# Designing a minibinder against a Streptomyces NUDIX hydrolase

Target, a Streptomyces NUDIX hydrolase (possibly a single domain): MNEQLQRLASYGLACRDGNILMARIGPSSKDDHGKWMLPGGKVEHGEHPRATVIREFKEETGYDITVGPLLDFDAEHRLLTNGTDLHAVFALYEVEITGGTLTPTGHGSVDTCTWHPTPTLTTLPILPPIREMLGRLLPESR

Starting binder, 68 residues: METKAEKLLRALEIVVMDKNSPYALQARVYYLRIERNPDAATDEMVEFAEKAAAGDDEAFKVLKKLMR

This is the structural model for those sequences.
């Protein structure tokens, strides 16, 4: 039962008025249901990762965006509960909202999107690779 | 003598380092933009970044408009 799955995904960090836009993983994911991540998703065959985040942001949040710099690049390798041997690679881009209104549709694996005040992120159950990338953007404040 | 970009980066770093600032992540993003393109820095950006570093959250909102 060791099906191997390699996946490239792109995510967008949108900051507005001290908040960031987060997406919650829906019940279709047994391993990650209820964890928070950033809007984004799987890079399709032939698609540039920057185009992916534009498409996924519109689908998941209703927002139109422009894509800024690549902020981070990371990966995880784990065995999922269903036996899938997952190797996921993540690209994280800065994004700017240029239009639209927040219309969370529950599209794909995401069941909601909400703006979260940045200081409250420490209390959210964030998907570990997303938490690691966000933590690297902010210096440790010990 | 410190350049506009150097002043801007220093002010942005203060906001990034402020554990209680709601703008720390966005300040980090602006820092990376200016670091990559220092010539984009303007005197007006420096003015509002320095006010934001001093705790003026409304100044950060002005900076955001300038950084677009």

The target site combines hydrophobic side chains (L13, I20, L71, L137, L138) with the acidic strand residues E94 and E96 and a loop carrying D17 and G18. The starting binder meets it mainly through helix 2, from Y23 to R36, with help from P22 in the preceding loop and K64 in helix 4.

All structures and binding effects here are computed predictions, not measurements.

## Trial 1: L32A+R33Q+R36S

All three mutations lie in binder helix 2. L32 grazes target L71 and L137, R33 forms salt bridges with target E94 and E96, and R36 rests against target P69.

Following these mutations, the complex shows impaired predicted binding. No reliable pose emerges. The shorter side chains probably give up both charge pairing and packing, but their effects cannot be separated.

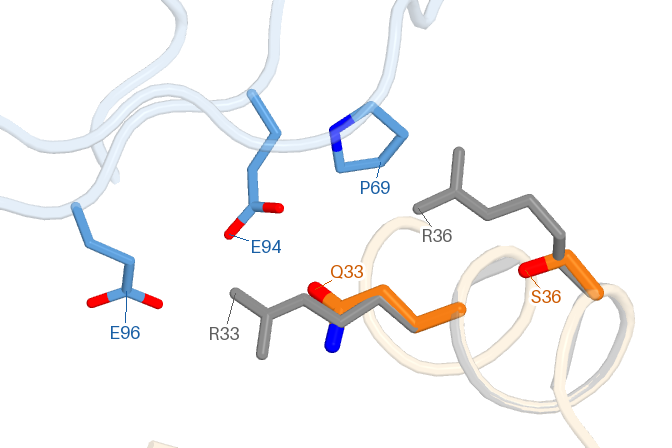
R33Q and R36S overlaid on the earlier pose, with old side chains gray, new ones orange, and target P69, E94 and E96 blue. Here and below, any dashes link polar atoms that lie close in one sampled model; a bond that most other predictions lack is treated as absent in the text.

## Trial 2: K19R+Y30W+R36V

Binder K19, in a loop, and Y30, in helix 2, have no consistent target partner, while R36 touches target P69.

The predicted outcome is essentially no change in affinity, so the starting design stays. R19 lies against target R142 and hydrogen-bonds to its backbone. W30 and V36 make no lasting contact, and binder L25 loses target T118. Gains and losses may cancel.

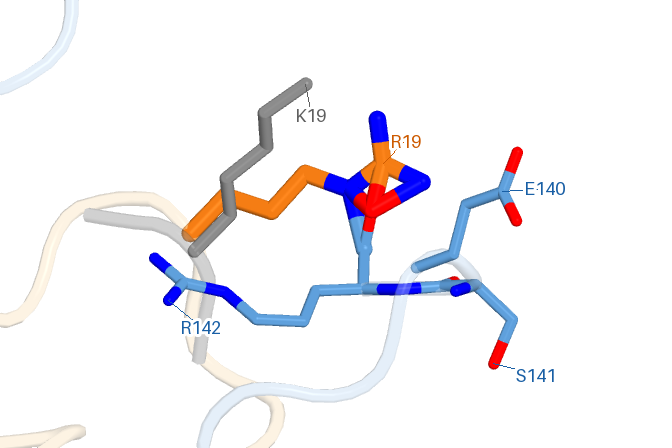
K19R beside target E140, S141 and R142.

## Trial 3: R33M

This mutation replaces the helix 2 arginine that pairs with target E94 and E96.

The variant's affinity probably rises above the running best, and R33M is carried forward. M33 packs against target P69 and E94. Methionine is long and flexible, and in this setting its nonpolar contact seems to outweigh the lost salt bridges.

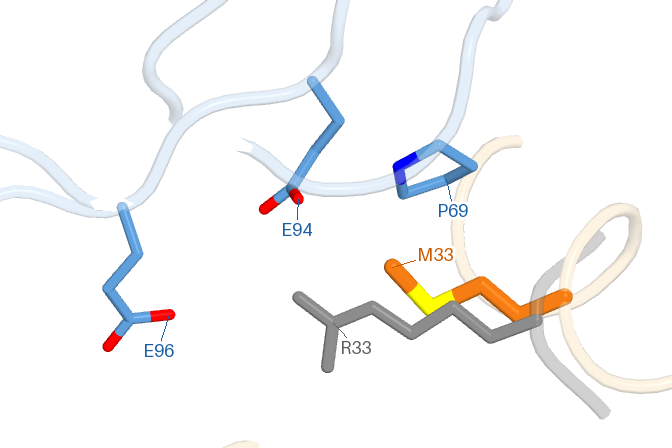
R33M with target P69, E94 and E96.

## Trial 4: Q26N

Binder Q26, in helix 2, sits against target C15. Asparagine keeps the amide but is one methylene shorter.

Q26N is likely a large setback. The binder can no longer be placed with confidence, which suggests that the amide needs glutamine's full reach.

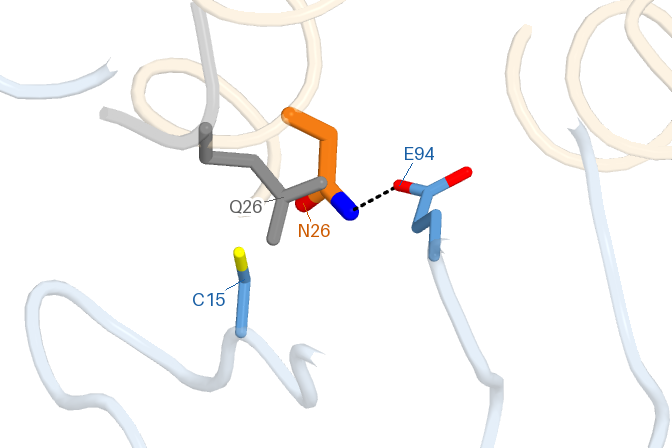
Q26N near target C15 and E94.

## Trial 5: V16T+L25H+R28Q

In binder helix 1, the V16 backbone hydrogen-bonds to target R142. In helix 2, L25 nestles among target L13, I20, T118, L137 and L138, while R28 touches target L137 and hydrogen-bonds to its backbone.

Under these mutations, predicted affinity goes down sharply, and the pose becomes uncertain. Polar histidine plausibly suits the greasy surroundings of position 25 poorly, though either other mutation could contribute.

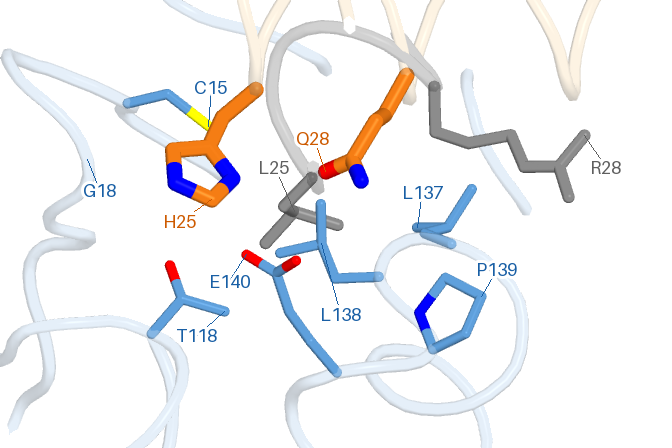
L25H and R28Q with target residues including T118, L137 and L138.

## Trial 6: S21W+P22L+K64P

In the binder loop, S21 brushes target P119, and P22 contacts target G18 and P119. K64, in helix 4, only skims target C15, R16 and E96.

Following these mutations, the complex shows greatly impaired modelled binding. There is no dependable pose to inspect. Removing one proline may loosen the loop, adding another may distort helix 4, and the tryptophan may crowd the interface.

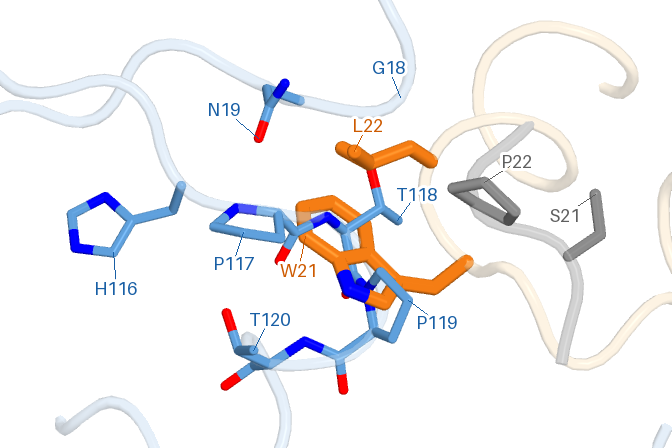
S21W and P22L overlaid on the earlier pose, near target G18, T118 and P119.

## Trial 7: A24W

Binder A24, early in helix 2, sets its methyl group against target L138.

The predicted outcome for A24W is a large loss of affinity. No convincing complex forms in the model. The simplest reading is that this position has no room for an indole ring.

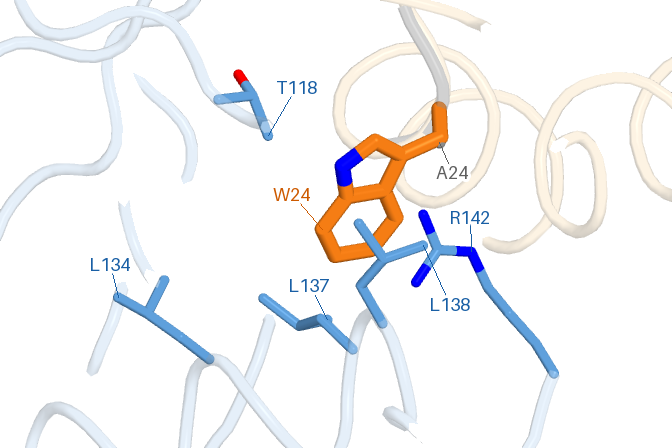
A24W overlaid on the earlier pose, near target L134, L137 and L138.

## Trial 8: L25M+R28Q+K64V

Binder L25 occupies the hydrophobic patch around target I20 and L138, R28 holds the backbone of target L137, and K64 lies at the fringe of the site.

This variant's affinity probably sinks far below the running best. Its placement is unresolved. Methionine may fit less snugly than branched leucine, but R28Q, shared with trial 5, is also a suspect, and no mutation is isolated.

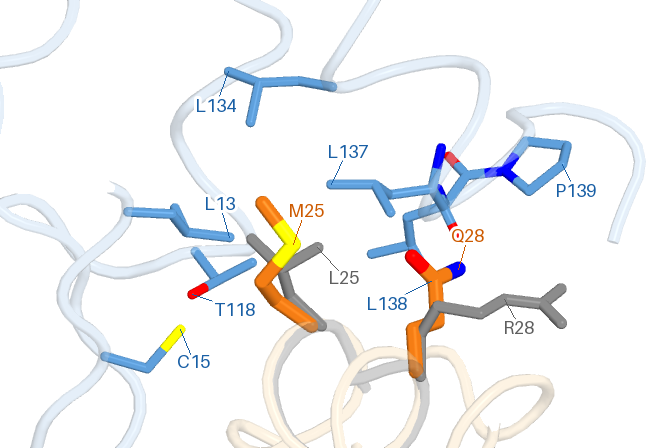
L25M and R28Q overlaid on the earlier pose, near target L13, T118, L137 and L138.

## Trial 9: L32Y

Binder L32, in helix 2, makes only glancing contact with target L71 and L137.

L32Y is likely a setback. Y32 leans on target R136 and L137, and the binder shifts. Binder L25 gains target G18, M33 gains target L71, and R28 forms a salt bridge with target E140. Meanwhile, binder V16 and K19 let go of target R142, and Y23 loses target D17. The ring seems to win its contacts by pushing the binder into a less favorable position.

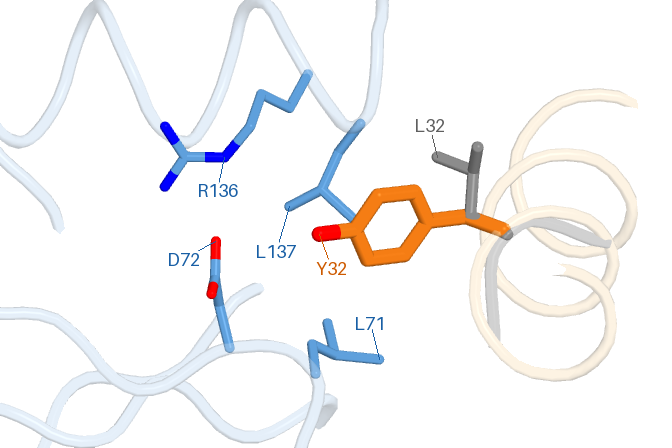
L32Y near target L71, R136 and L137, with the old binder overlaid on the new pose.

## Trial 10: P22A+R28Q+M33L

Binder P22 touches target G18 and P119, R28 engages target L137, and M33 lies against target P69 and E94.

Under these mutations, computed affinity falls steeply, leaving no trustworthy pose. Every variant carrying R28Q so far has fared badly, which casts suspicion on it without clearing its companions.

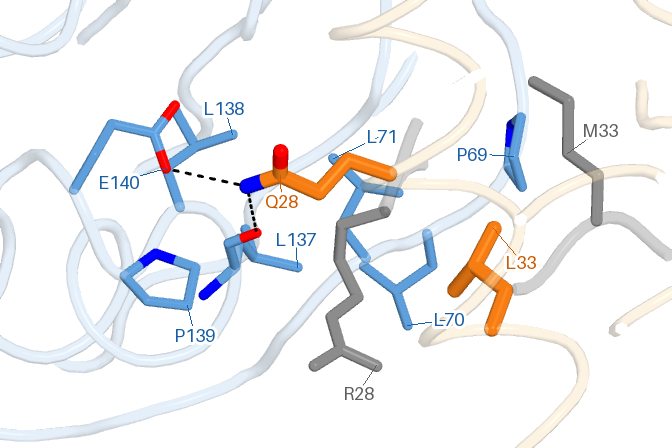
R28Q and M33L with target residues including P69, L71 and L137.

## Trial 11: V15I+V29L+M33R

Binder V15, in helix 1, has no regular target contact. In helix 2, V29 touches target L71 and E94, and M33 touches target P69 and E94.

Following these mutations, the complex shows roughly unchanged predicted binding, so the R33M design remains the running best. I15 stays uninvolved, L29 adds target L13, and R33 pairs with target E94 alone. Binder K64 gains a salt bridge to target D17, but Y23 loses target D17 and G18. These changes may offset one another.

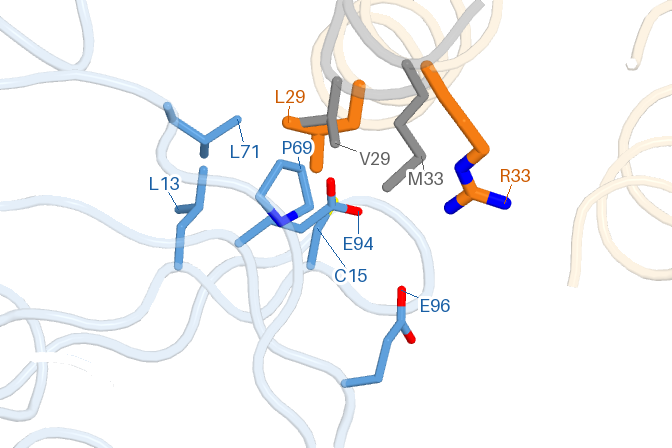
V29L and M33R with target residues including L13, L71, E94 and E96.

## Trial 12: P22K+V29I+K64E

Binder P22 sits on target G18 and P119, and V29 on target L71 and E94. K64 lightly touches target C15, R16 and E96.

The predicted outcome is a large gain of affinity, and all three mutations are carried forward. K22 keeps the proline's partners and adds a salt bridge to target D17. I29 contacts target L13 and E94. E64 lies along target R16 and hydrogen-bonds to the backbone of target D17.

Elsewhere, binder Y23 gains a hydrogen bond to target D17, Q26 gains one to the backbone of target G18, and K61 reaches target D17, while M33 loses target E94. A closer polar grip on the target loop probably contributes, but no single mutation can take the credit.

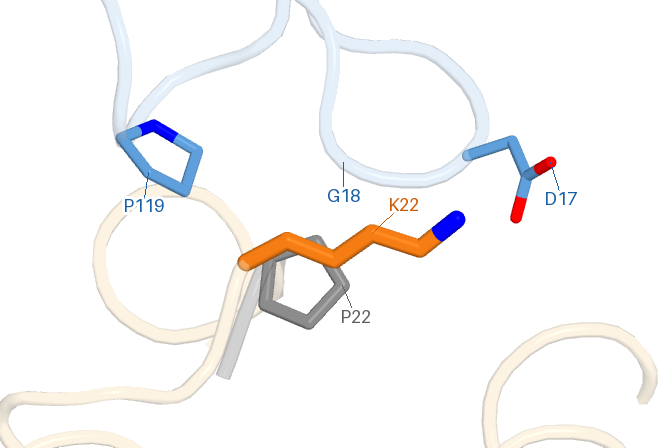
P22K with target D17, G18 and P119.

## Trial 13: M33R

Binder M33 now touches only target P69. The mutation restores the original arginine.

The variant's affinity probably rises above the running best, and M33R is kept. R33 packs against target E94 and forms salt bridges with both E94 and E96. Binder I29 gains target L71, while R68 loses target E96.

This reverses the preference in trial 3, so the choice at position 33 depends on its background. The mutations from trial 12 may seat helix 2 in a way that favors charge pairing, although the same two salt bridges are present at the start and cannot alone explain the reversal.

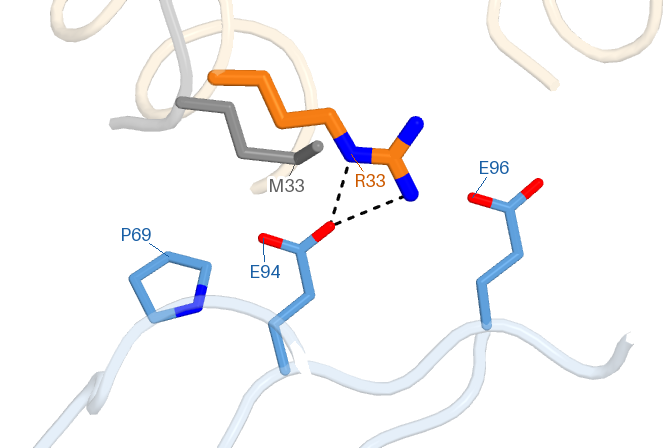
M33R with target P69, E94 and E96.

## Trial 14: K4R+I29L+D56N

Binder K4, in helix 1, and D56, in a loop, have no stable contact with the target. I29 touches target L13, L71 and E94.

The combination is likely a wash and is not kept. R4 and N56 remain uninvolved. Binder L29 and L25 both add target C15, but R33 loses its packing against target E94 and its bridge to target E96. Binder E64 also approaches the like-charged target D17. Extra packing may be balanced by poorer electrostatics.

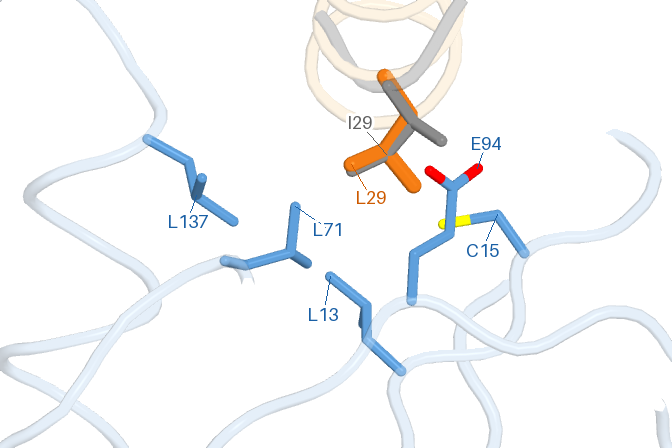
I29L with target L13, C15, L71, E94 and L137.

## Trial 15: R28M

Binder R28 lies against target L137 and donates a hydrogen bond to its backbone. Methionine is also long, but uncharged.

Under R28M, expected affinity drops sharply, and no well-defined pose is found. A nonpolar chain apparently cannot replace arginine's charged, hydrogen-bonding tip.

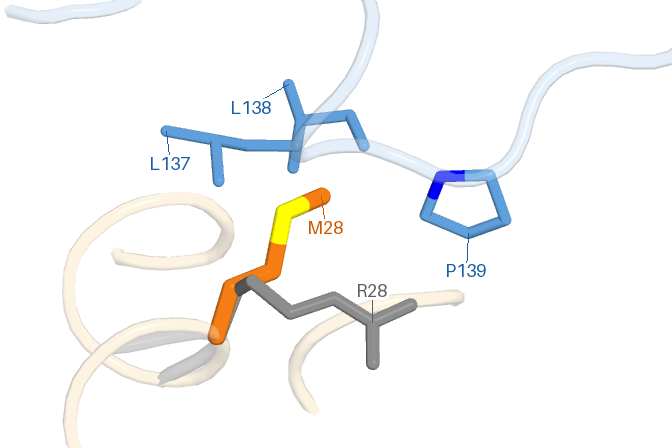
R28M overlaid on the earlier pose, near target L137, L138 and P139.

## Trial 16: R28K

The same binder arginine, with its packing and hydrogen bond at target L137, becomes lysine.

Following R28K, the complex shows about the same predicted binding, and the running best keeps R28. K28 retains the packing without the hydrogen bond. Together with R28M and the R28Q combinations, this suggests that positive charge matters more than that bond, though the contacts in this pose do not show why.

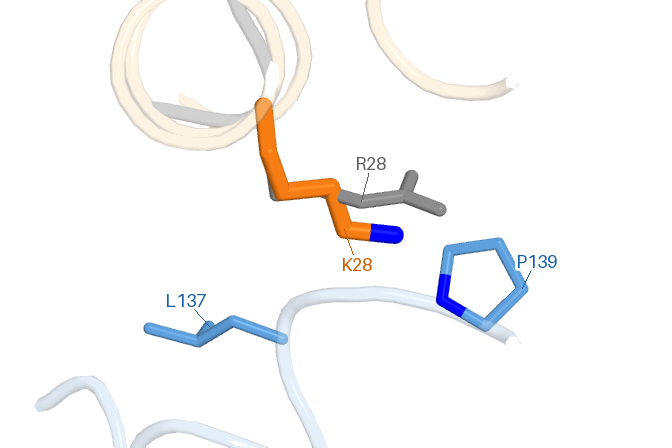
R28K with target L137 and P139.

## The final design

The overall best is the design from trial 13: METKAEKLLRALEIVVMDKNSKYALQARIYYLRIERNPDAATDEMVEFAEKAAAGDDEAFKVLEKLMR

It differs from the start by P22K+V29I+K64E, since position 33 returns to arginine. Its predicted binding is far better than the start's, and its interface is modelled with confidence. Binder K22 still contacts target G18 and P119, but the salt bridge it makes in trial 12 is absent.

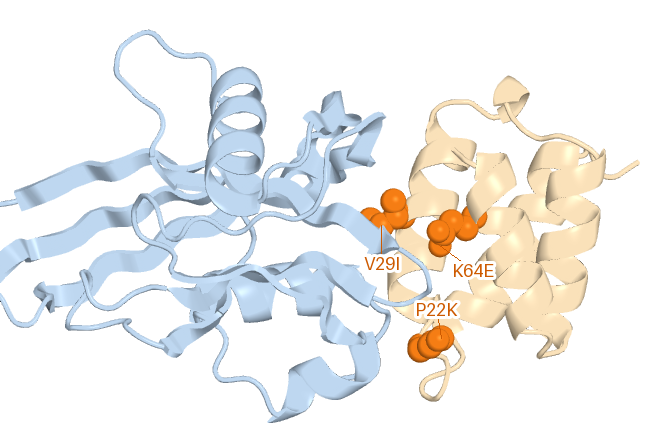
The whole final complex, with the target pale blue, the binder pale orange, and side chains that differ from the start as orange spheres.

## What this target wants from a binder

The predictions favor a helix with a hydrophobic center: binder L25 against target L13, T118, L137 and L138, and an aliphatic residue such as isoleucine or leucine at 29 against target L13 and L71. Beside these, they favor glutamine at 26 and a positive side chain, arginine or lysine, at 28.

Around the target's R16 to G18 stretch, they favor polar contacts from binder Y23, Q26 and E64, with K22 and K61 alongside. K22, I29 and E64 are supported as a set. With that set present, arginine at 33 is preferred opposite target E94 and E96; without it, methionine does better.

The predictions argue against aromatic bulk at binder positions 24 and 32, a shorter amide at 26, and a neutral residue at 28. Replacing L25 or putting proline in helix 4 also looks risky, although that evidence comes only from combined mutations.